# Reshaping a minibinder for the ATP synthase delta/epsilon chain

Our target is the beta-sandwich domain of the ATP synthase delta/epsilon chain from Eubacterium pyruvativorans.

Target sequence: MAQKVKLEIMTPRELLYRDEVDSVSVKTVSGSEGFMAGHTWALKLLPEQGGVTIRNGKNTRKARLRGGCLYVRDDIIILCDEAEWVS

Starting minibinder: DESVREIRRIIFRALKDILIQIIKILEGFRSGKIDATEAIKKLKNLLKKAPKVVAKYRDIFKEFPSLFEQLKDLMEIIFEAIDFIKEAEKQ

Structure prediction before any mutation:
């Protein structure tokens, strides 16, 4: 049984993403890190040239993220200066 | 409509700035640039900022429930950062 974790991605302009997902891989200033349900809290800076990979079932989505921060408590919250879906 | 979007941007930046300051305080502590007492003092000063943002914009938070939840979480995040420093000092 796979536990899901809620992911939110926000920019100054919009709530870009909100769903429960299987896992999230994020490029941080300290490297790429993976997050899923049950992860302990974390607080990370995001680089000017980074991204996120979102896995949910058979779906994989990717976005470029520029700047900001990520925090994890129960949910995974990304606050970034800009975000663009990779088409 | 444009006034609401501008207020959203202000709230978002206030939230992000507080979180980034928390990260920088924790990194300063971990690297030895500031000691535990100084780091906790700085974190407690940030604890005063989150309620002020919530109070200032309380009437329009219904428009932005995700941001409102994150502002409410800031105080808990700051307490967790303080606890992290205290636990690290024991080692």
């Amino acid at each position: 049984m796979a536990q899901k974790v809620k992911l939110e991605i926000m920019t100054p302009r919009e709530l870009l993403y909100r769903d429960e997902v299987d896992s999230v891989s994020v490029k941080t200033v300290s490297g790429s890190e993976g997050f899923m349900a049950g992860h302990t809290w974390a607080l990370k800076l995001l680089p000017e040239q980074g991204g996120v990979t979102i896995r949910n079932g058979k779906n994989t989505r990717k976005a470029r993220l520029r700047g900001g921060c990520l925090y994890v408590r129960d949910d995974i919250i990304i606050l970034c200066d800009e975000a663009e879906w990779v088409s | 409509d444009e006034s609401v979007r501008e207020i959203r941007r202000i709230i978002f930046r206030a939230l992000k700035d507080i979180l980034i300051q928390i990260i920088k305080i924790l990194e300063g502590f971990r690297s030895g640039k500031i000691d535990a007492t100084e780091a906790i003092k700085k974190l407690k000063n940030l604890l005063k900022k989150a309620p002020k943002v919530v109070a200032k914009y309380r009437d329009i938070f219904k428009e932005f429930p995700s941001l409102f939840e994150q502002l409410k979480d800031l105080m808990e995040i700051i307490f967790e950062a303080i606890d992290f420093i205290k636990e690290a000092e024991k080692q």

Every structure and binding outcome we discuss comes from computational prediction, not from measurement.

## The two contact helices

We begin with R8->Y + F12->V + D73->K + A81->I. On binder helix 1, R8 hydrogen-bonds to the target backbone at T11, P12 and E14, while F12 covers the target's M10, T11, P12, L79 and C80. On helix 4, D73 forms a salt bridge with target R73, and A81 grazes target W41.

The combination is predicted to weaken binding greatly, so we keep the starting design. No reliable pose emerges, and we cannot single out a cause.

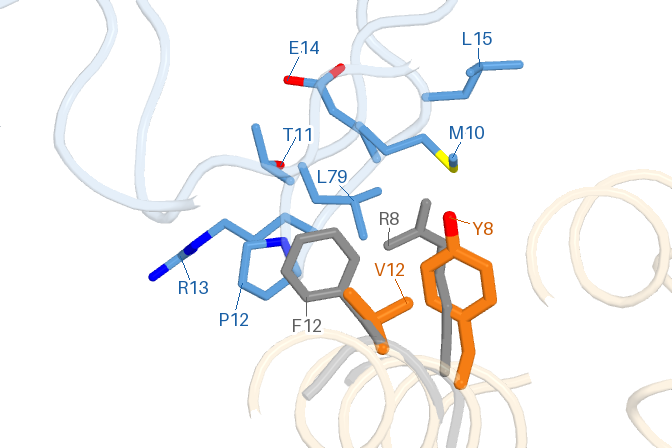
R8->Y and F12->V, overlaid on the earlier pose near target M10 through L15 and L79, with old side chains gray, new ones orange and target residues blue. These views use one predicted model apiece and draw its polar contacts as dashes; the text counts only contacts that most of the models share.

Next comes E80->F + A81->V, both on helix 4. The binder's E80 pairs with target R73, and A81 sits at the fringe of target W41.

This pair is predicted to strengthen binding and becomes the running best. F80 gives up the salt bridge to lie against target W41, while V81 just reaches target L43. Covering a tryptophan with nonpolar surface may repay the lost charge pair.

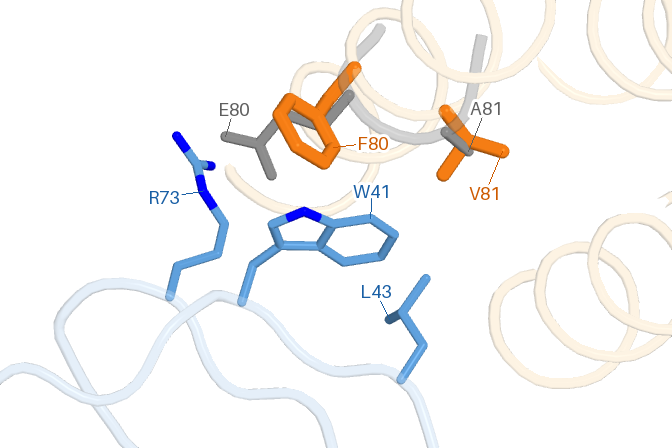
E80->F and A81->V beside target W41, L43 and R73.

Back on helix 1, consider F12->Y + I20->V. F12 rests on the target's M10, T11, P12 and L79, and I20 on its L45 and C69.

Predicted binding weakens sharply, and the variant finds no dependable pose. Adding a hydroxyl and removing a methyl group are small changes, so one of these sites may demand a close nonpolar fit.

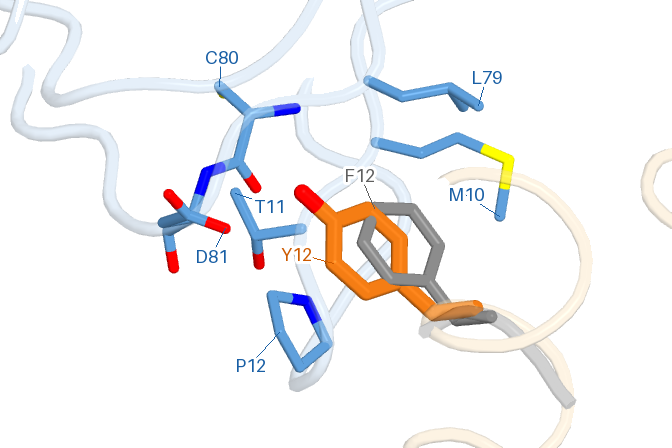
F12->Y with target M10, T11, P12, L79, C80 and D81.

Now take S66->E alone. This helix 4 serine hydrogen-bonds to target R18.

The replacement is predicted to strengthen binding, and we carry it forward. You might expect a salt bridge to R18, but E66 lies against target M10, while binder Q70 shifts from target M10 and I77 to L79. The benefit may come from the longer side chain's reach.

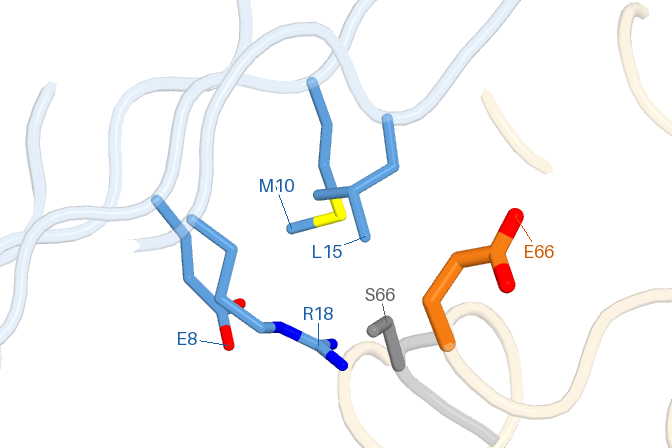
S66->E among target E8, M10, L15 and R18.

Further along helix 4 is D73->I. In the running best, this aspartate leans on target Y71.

Here the prediction is a large weakening of binding. I73 still touches Y71, but across the interface, binder I20 loses target G68 and binder K24 loses target L45. A branched, nonpolar side chain may seat the binder differently.

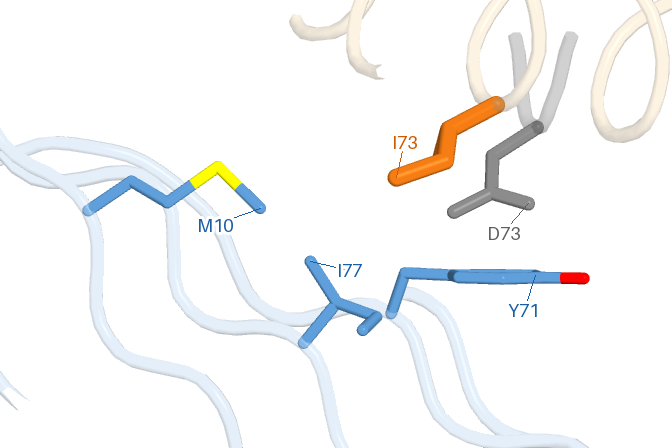
D73->I near target M10, Y71 and I77.

## Helix 1 and the target's M10 to L15 stretch

Our next variant is R8->W + F12->V + R13->I + L19->V. Binder R8 hydrogen-bonds to the target's T11 and P12 backbone, and F12 spans target M10 to P12 and L79. Binder R13 touches target P12, and L19 meets target C69.

Together they are predicted to weaken binding severely. W8 spreads over target M10, P12, E14 and L15, I13 keeps P12, and V19 adds Y71. V12, however, no longer reaches M10 or L79, which makes the missing ring a plausible cause.

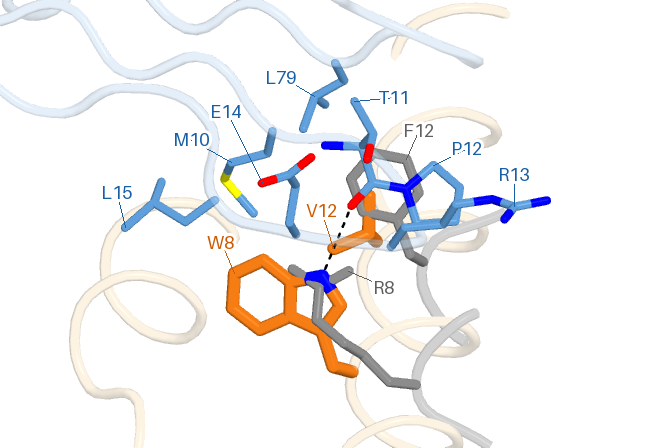
R8->W and F12->V against target M10 through L15 and L79.

What about K16->P + L19->F? The binder's K16 lies along target L79 and forms a salt bridge with D81, while L19 contacts target C69.

This variant is predicted to weaken binding, and its pose changes. P16 makes no lasting contact, and F19 sits against target W41, A42 and L43. Proline removes the charge and tends to disrupt helices, though the bulkier residue at 19 could also drive the shift.

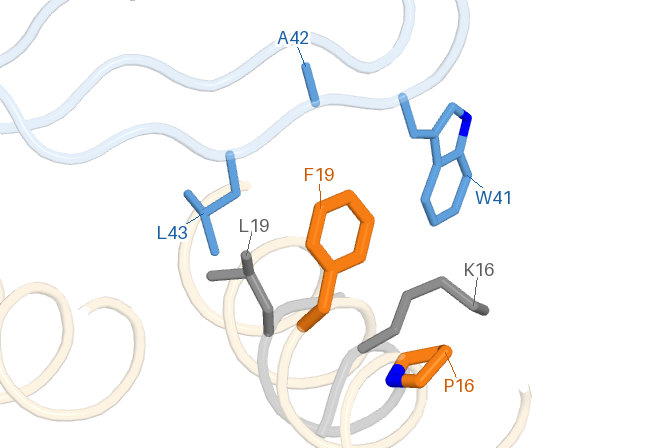
L19->F and K16->P near target W41, A42 and L43, with the old binder overlaid on the new pose.

We turn to F12->Y + K16->N + L26->W + F84->I. F12 occupies the patch around target P12 and L79, and K16 pairs with target D81. Binder L26 and F84 both touch target W41.

A steep weakening of binding is predicted, with no trustworthy pose. Several anchoring contacts are altered at once, so their shares of the loss are unknown.

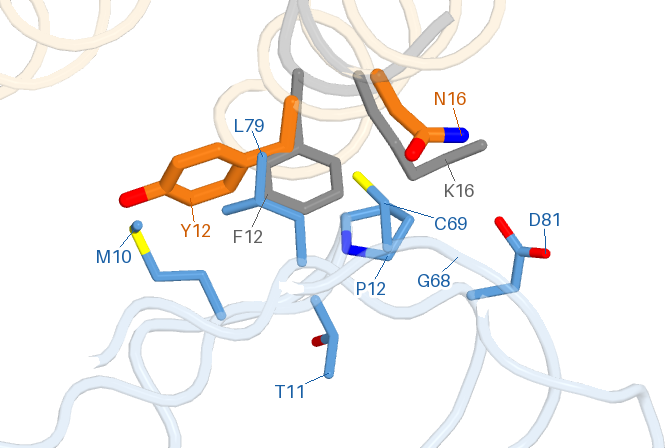
F12->Y and K16->N, overlaid on the earlier pose near target M10, P12, C69, L79 and D81.

Now consider R9->A. This binder arginine touches target P12 and sits near another positive charge, target R13.

Predicted binding is essentially unchanged, so the running best keeps R9. Alanine still reaches P12, suggesting that the arginine's long, charged end contributes little overall.

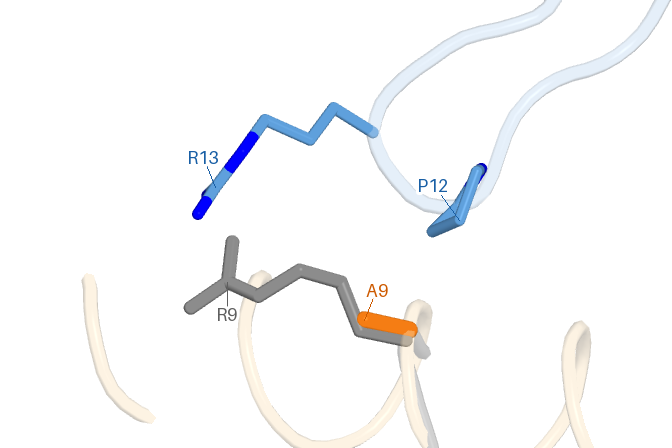
R9->A next to target P12 and R13.

Its neighbor is next, with R8->W alone. R8 bonds to the backbone of target T11 and P12 and rests against E14.

On its own, this replacement is predicted to weaken binding. W8 keeps those backbone bonds and contacts target P12 through L15, but binder R13 loses target P12, and binder I20 and Q70 lose G68 and L79. Fitting the large ring may cost contact elsewhere.

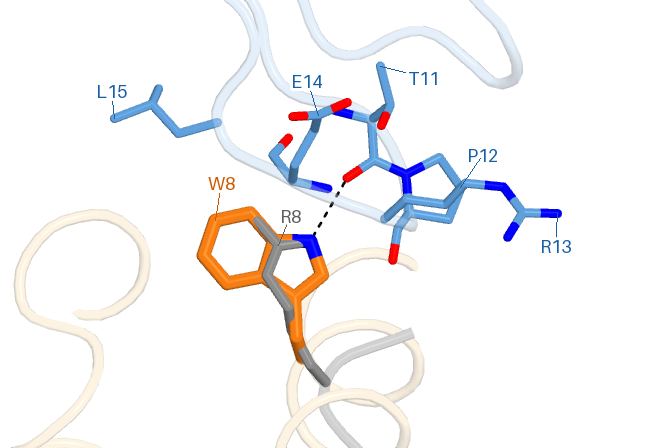
R8->W along target T11, P12, R13, E14 and L15.

## Across the face from P12 to W41

Consider F12->T + I20->V + R30->L + I77->L. F12 sits in its patch by target P12, and I20 touches target L45, G68 and C69. Binder R30 brushes target W41, while binder I77 contacts target L43 and Y71.

The set is predicted to weaken binding drastically, and no convincing pose appears. A small, polar threonine probably substitutes poorly for the ring at 12, although the other replacements may contribute.

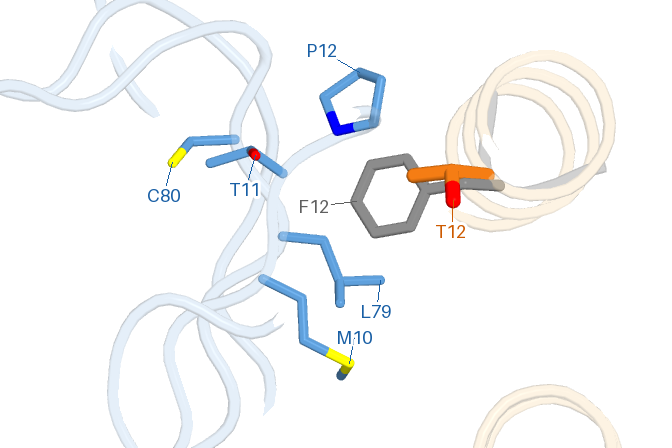
F12->T, overlaid on the earlier pose with target M10, T11, P12, L79 and C80.

Then we have F12->V + I18->T + D73->K + F80->D. F12 reaches from target M10 to L79, and I18 has no consistent target partner. Binder D73 touches target Y71, and F80 touches target W41.

The predicted result is much weaker binding. K73 forms a salt bridge with target D75, and D80 with target R73, while T18 stays out of contact. V12 again falls short of L79, and the new charge pairs apparently cannot make up the loss.

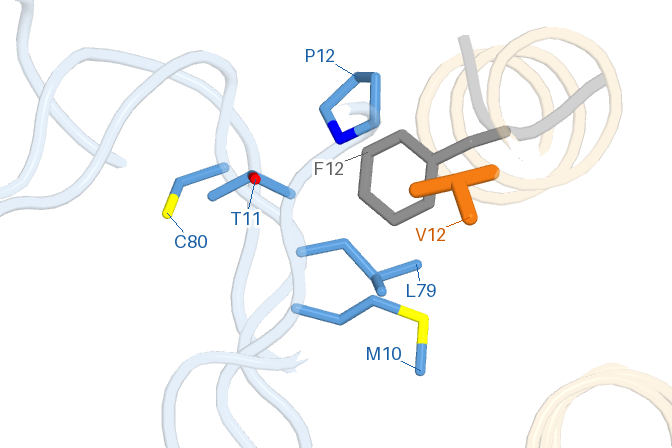
F12->V facing target M10, T11, P12, L79 and C80.

Further down helix 1 comes I23->F. The isoleucine lies across the target strand at L43, K44 and L45.

This single replacement is predicted to weaken binding substantially. F23 touches the same residues, but binder I20, K24 and I77 lose target G68, L45 and L43, respectively. The ring probably takes up too much room, disturbing the contacts around it.

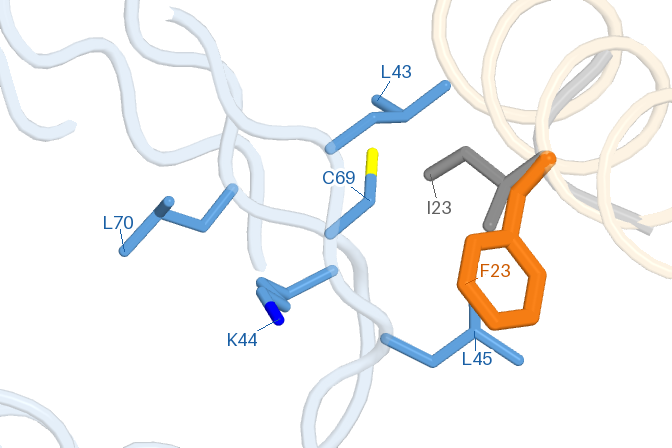
I23->F with target L43, K44, L45, C69 and L70.

Now try R8->W + L19->V + Q70->A + F80->D. R8 holds the backbone of target T11 and P12. Binder L19, Q70 and F80 touch target C69, L79 and W41, respectively.

This combination is predicted to strengthen binding and becomes the running best. W8 covers target M10 and P12 through L15 and bonds to the T11 backbone. V19 reaches target L43, C69 and Y71. A70 touches target I77 and hydrogen-bonds to Y71 through its backbone, while D80 keeps W41 and forms a salt bridge with target R73.

Remember that W8 alone was unfavorable. Smaller residues at 19 and 70 may let the helices settle enough to accommodate it, but the credit belongs to the group.

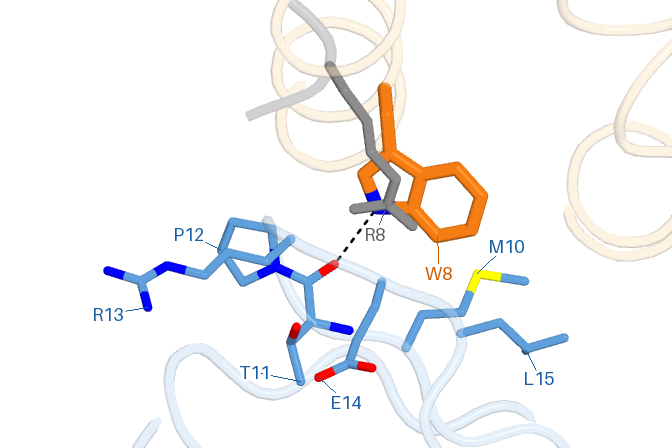
R8->W beside target M10, T11, P12, R13, E14 and L15.

## Helix 4 and the interface edges

We move to P65->Q, on helix 4. The proline makes no sustained contact with the target.

The change is predicted to weaken binding. Q65 makes no sustained contact either, but binder E66 loses target M10, E69 loses its salt bridge to target R18, and D73 its bond to the target's D75 backbone. Proline's rigidity may help position this end of the helix.

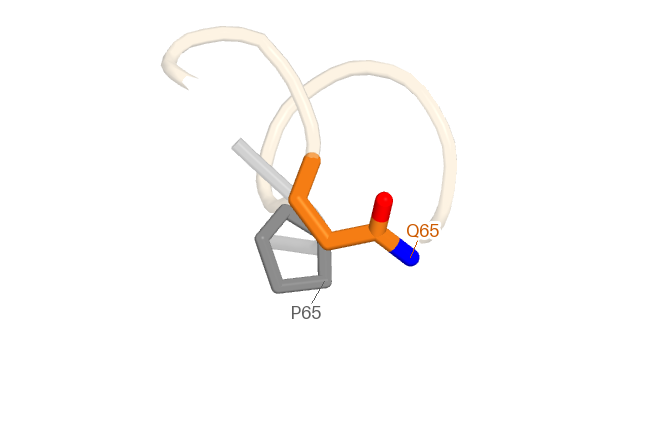
P65->Q, with no target residue close enough to draw.

Here is D73->K by itself. The binder's aspartate now touches target R73 and bonds to the D75 backbone, close to the negative charges of target D74 and D75.

Predicted binding holds about level, and we keep D73. The lysine forms a salt bridge with target D74 and touches R73 and I77, but binder E69 loses its bridges to target K6 and R18. Gains and losses may cancel.

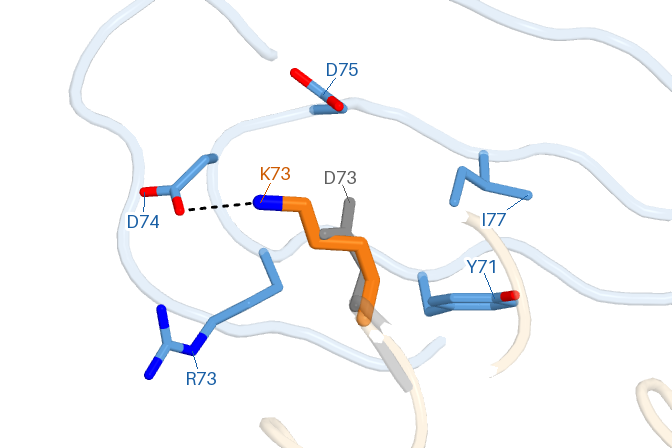
D73->K amid target Y71, R73, D74, D75 and I77.

Farther along the helix is V81->L. The valine now rests against target W41.

Leucine here is predicted to weaken binding. It still touches W41, while binder V19 loses target L43. The longer side chain may crowd this corner, though the contacts offer only that hint.

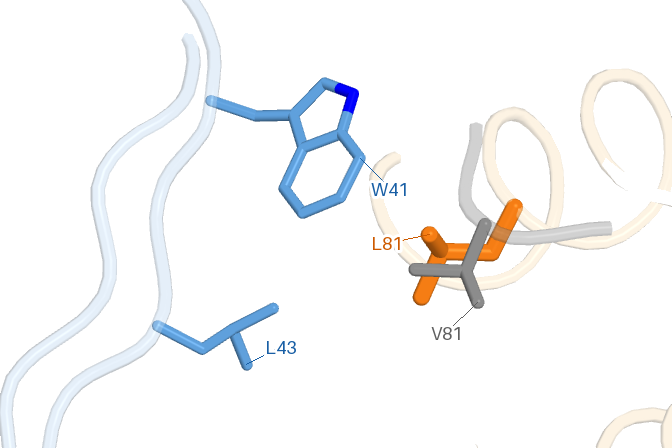
V81->L beside target W41 and L43.

Back at the start of helix 1, take W8->A. The tryptophan covers target M10 and P12 through L15 and bonds to the T11 backbone.

Predicted binding weakens. A8 touches only P12, and elsewhere binder F12 loses target C80 and K16 loses its salt bridge to target D81. In this setting, the large ring seems to help hold helix 1 in place.

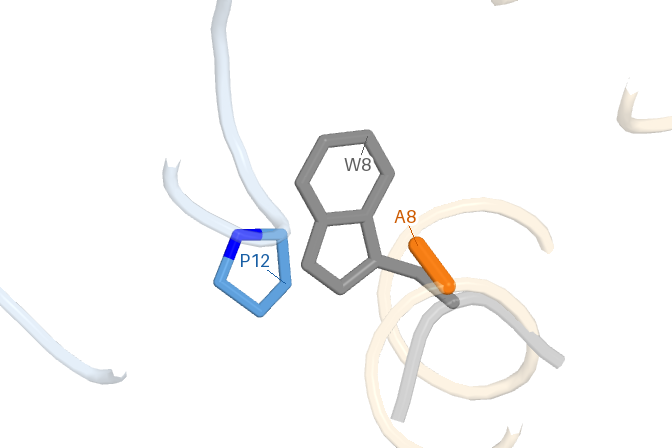
W8->A near target P12, with the old binder overlaid on the new pose.

Now consider M75->I, on helix 4, where methionine has no regular target partner.

The replacement is predicted to leave binding much as it is, so M75 stays. Isoleucine also remains clear of the target, which probably explains the indifference.

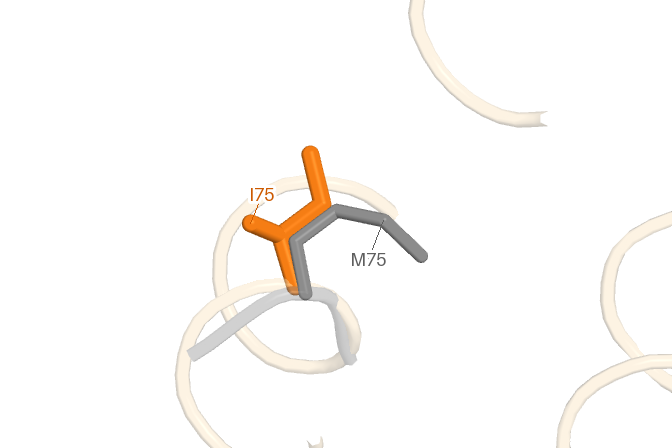
M75->I, with no target residue within drawing range.

## What this target wants

The overall best design carries R8->W + L19->V + S66->E + Q70->A + E80->D + A81->V relative to the start. It is predicted to strengthen binding greatly, with a confidently modelled interface.

Final design: DESVREIWRIIFRALKDIVIQIIKILEGFRSGKIDATEAIKKLKNLLKKAPKVVAKYRDIFKEFPELFEALKDLMEIIFDVIDFIKEAEKQ

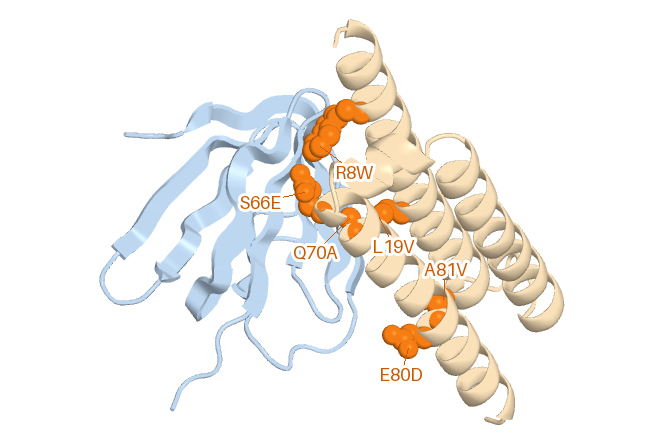
The final complex, with the target pale blue, the binder pale orange and side chains that differ from the start as orange spheres.

On binder helix 1, the predictions favor phenylalanine at 12, over target M10, P12 and L79. Every variant replacing it fares far worse, although none changes it alone. Beside it, they favor tryptophan at 8 when accompanied by V19, A70 and D80. The best design also keeps K16 paired with target D81, and compact, branched side chains at 19 and 23 against the target's L43 region.

On helix 4, the predictions favor proline at 65, glutamate at 66 against target M10, and a charged residue at 73, where aspartate and lysine perform similarly. Binder I77, D80, V81 and F84 gather around target W41, with D80 also pairing with target R73.

The predictions argue against extra bulk at binder positions 23 and 81, isoleucine at 73, and the pairing of proline at 16 with phenylalanine at 19. Positions 9 and 75 tolerate the replacements tried. Above all, the modelled interface favors side chains that fit together, so judge each replacement in the company of its neighbors.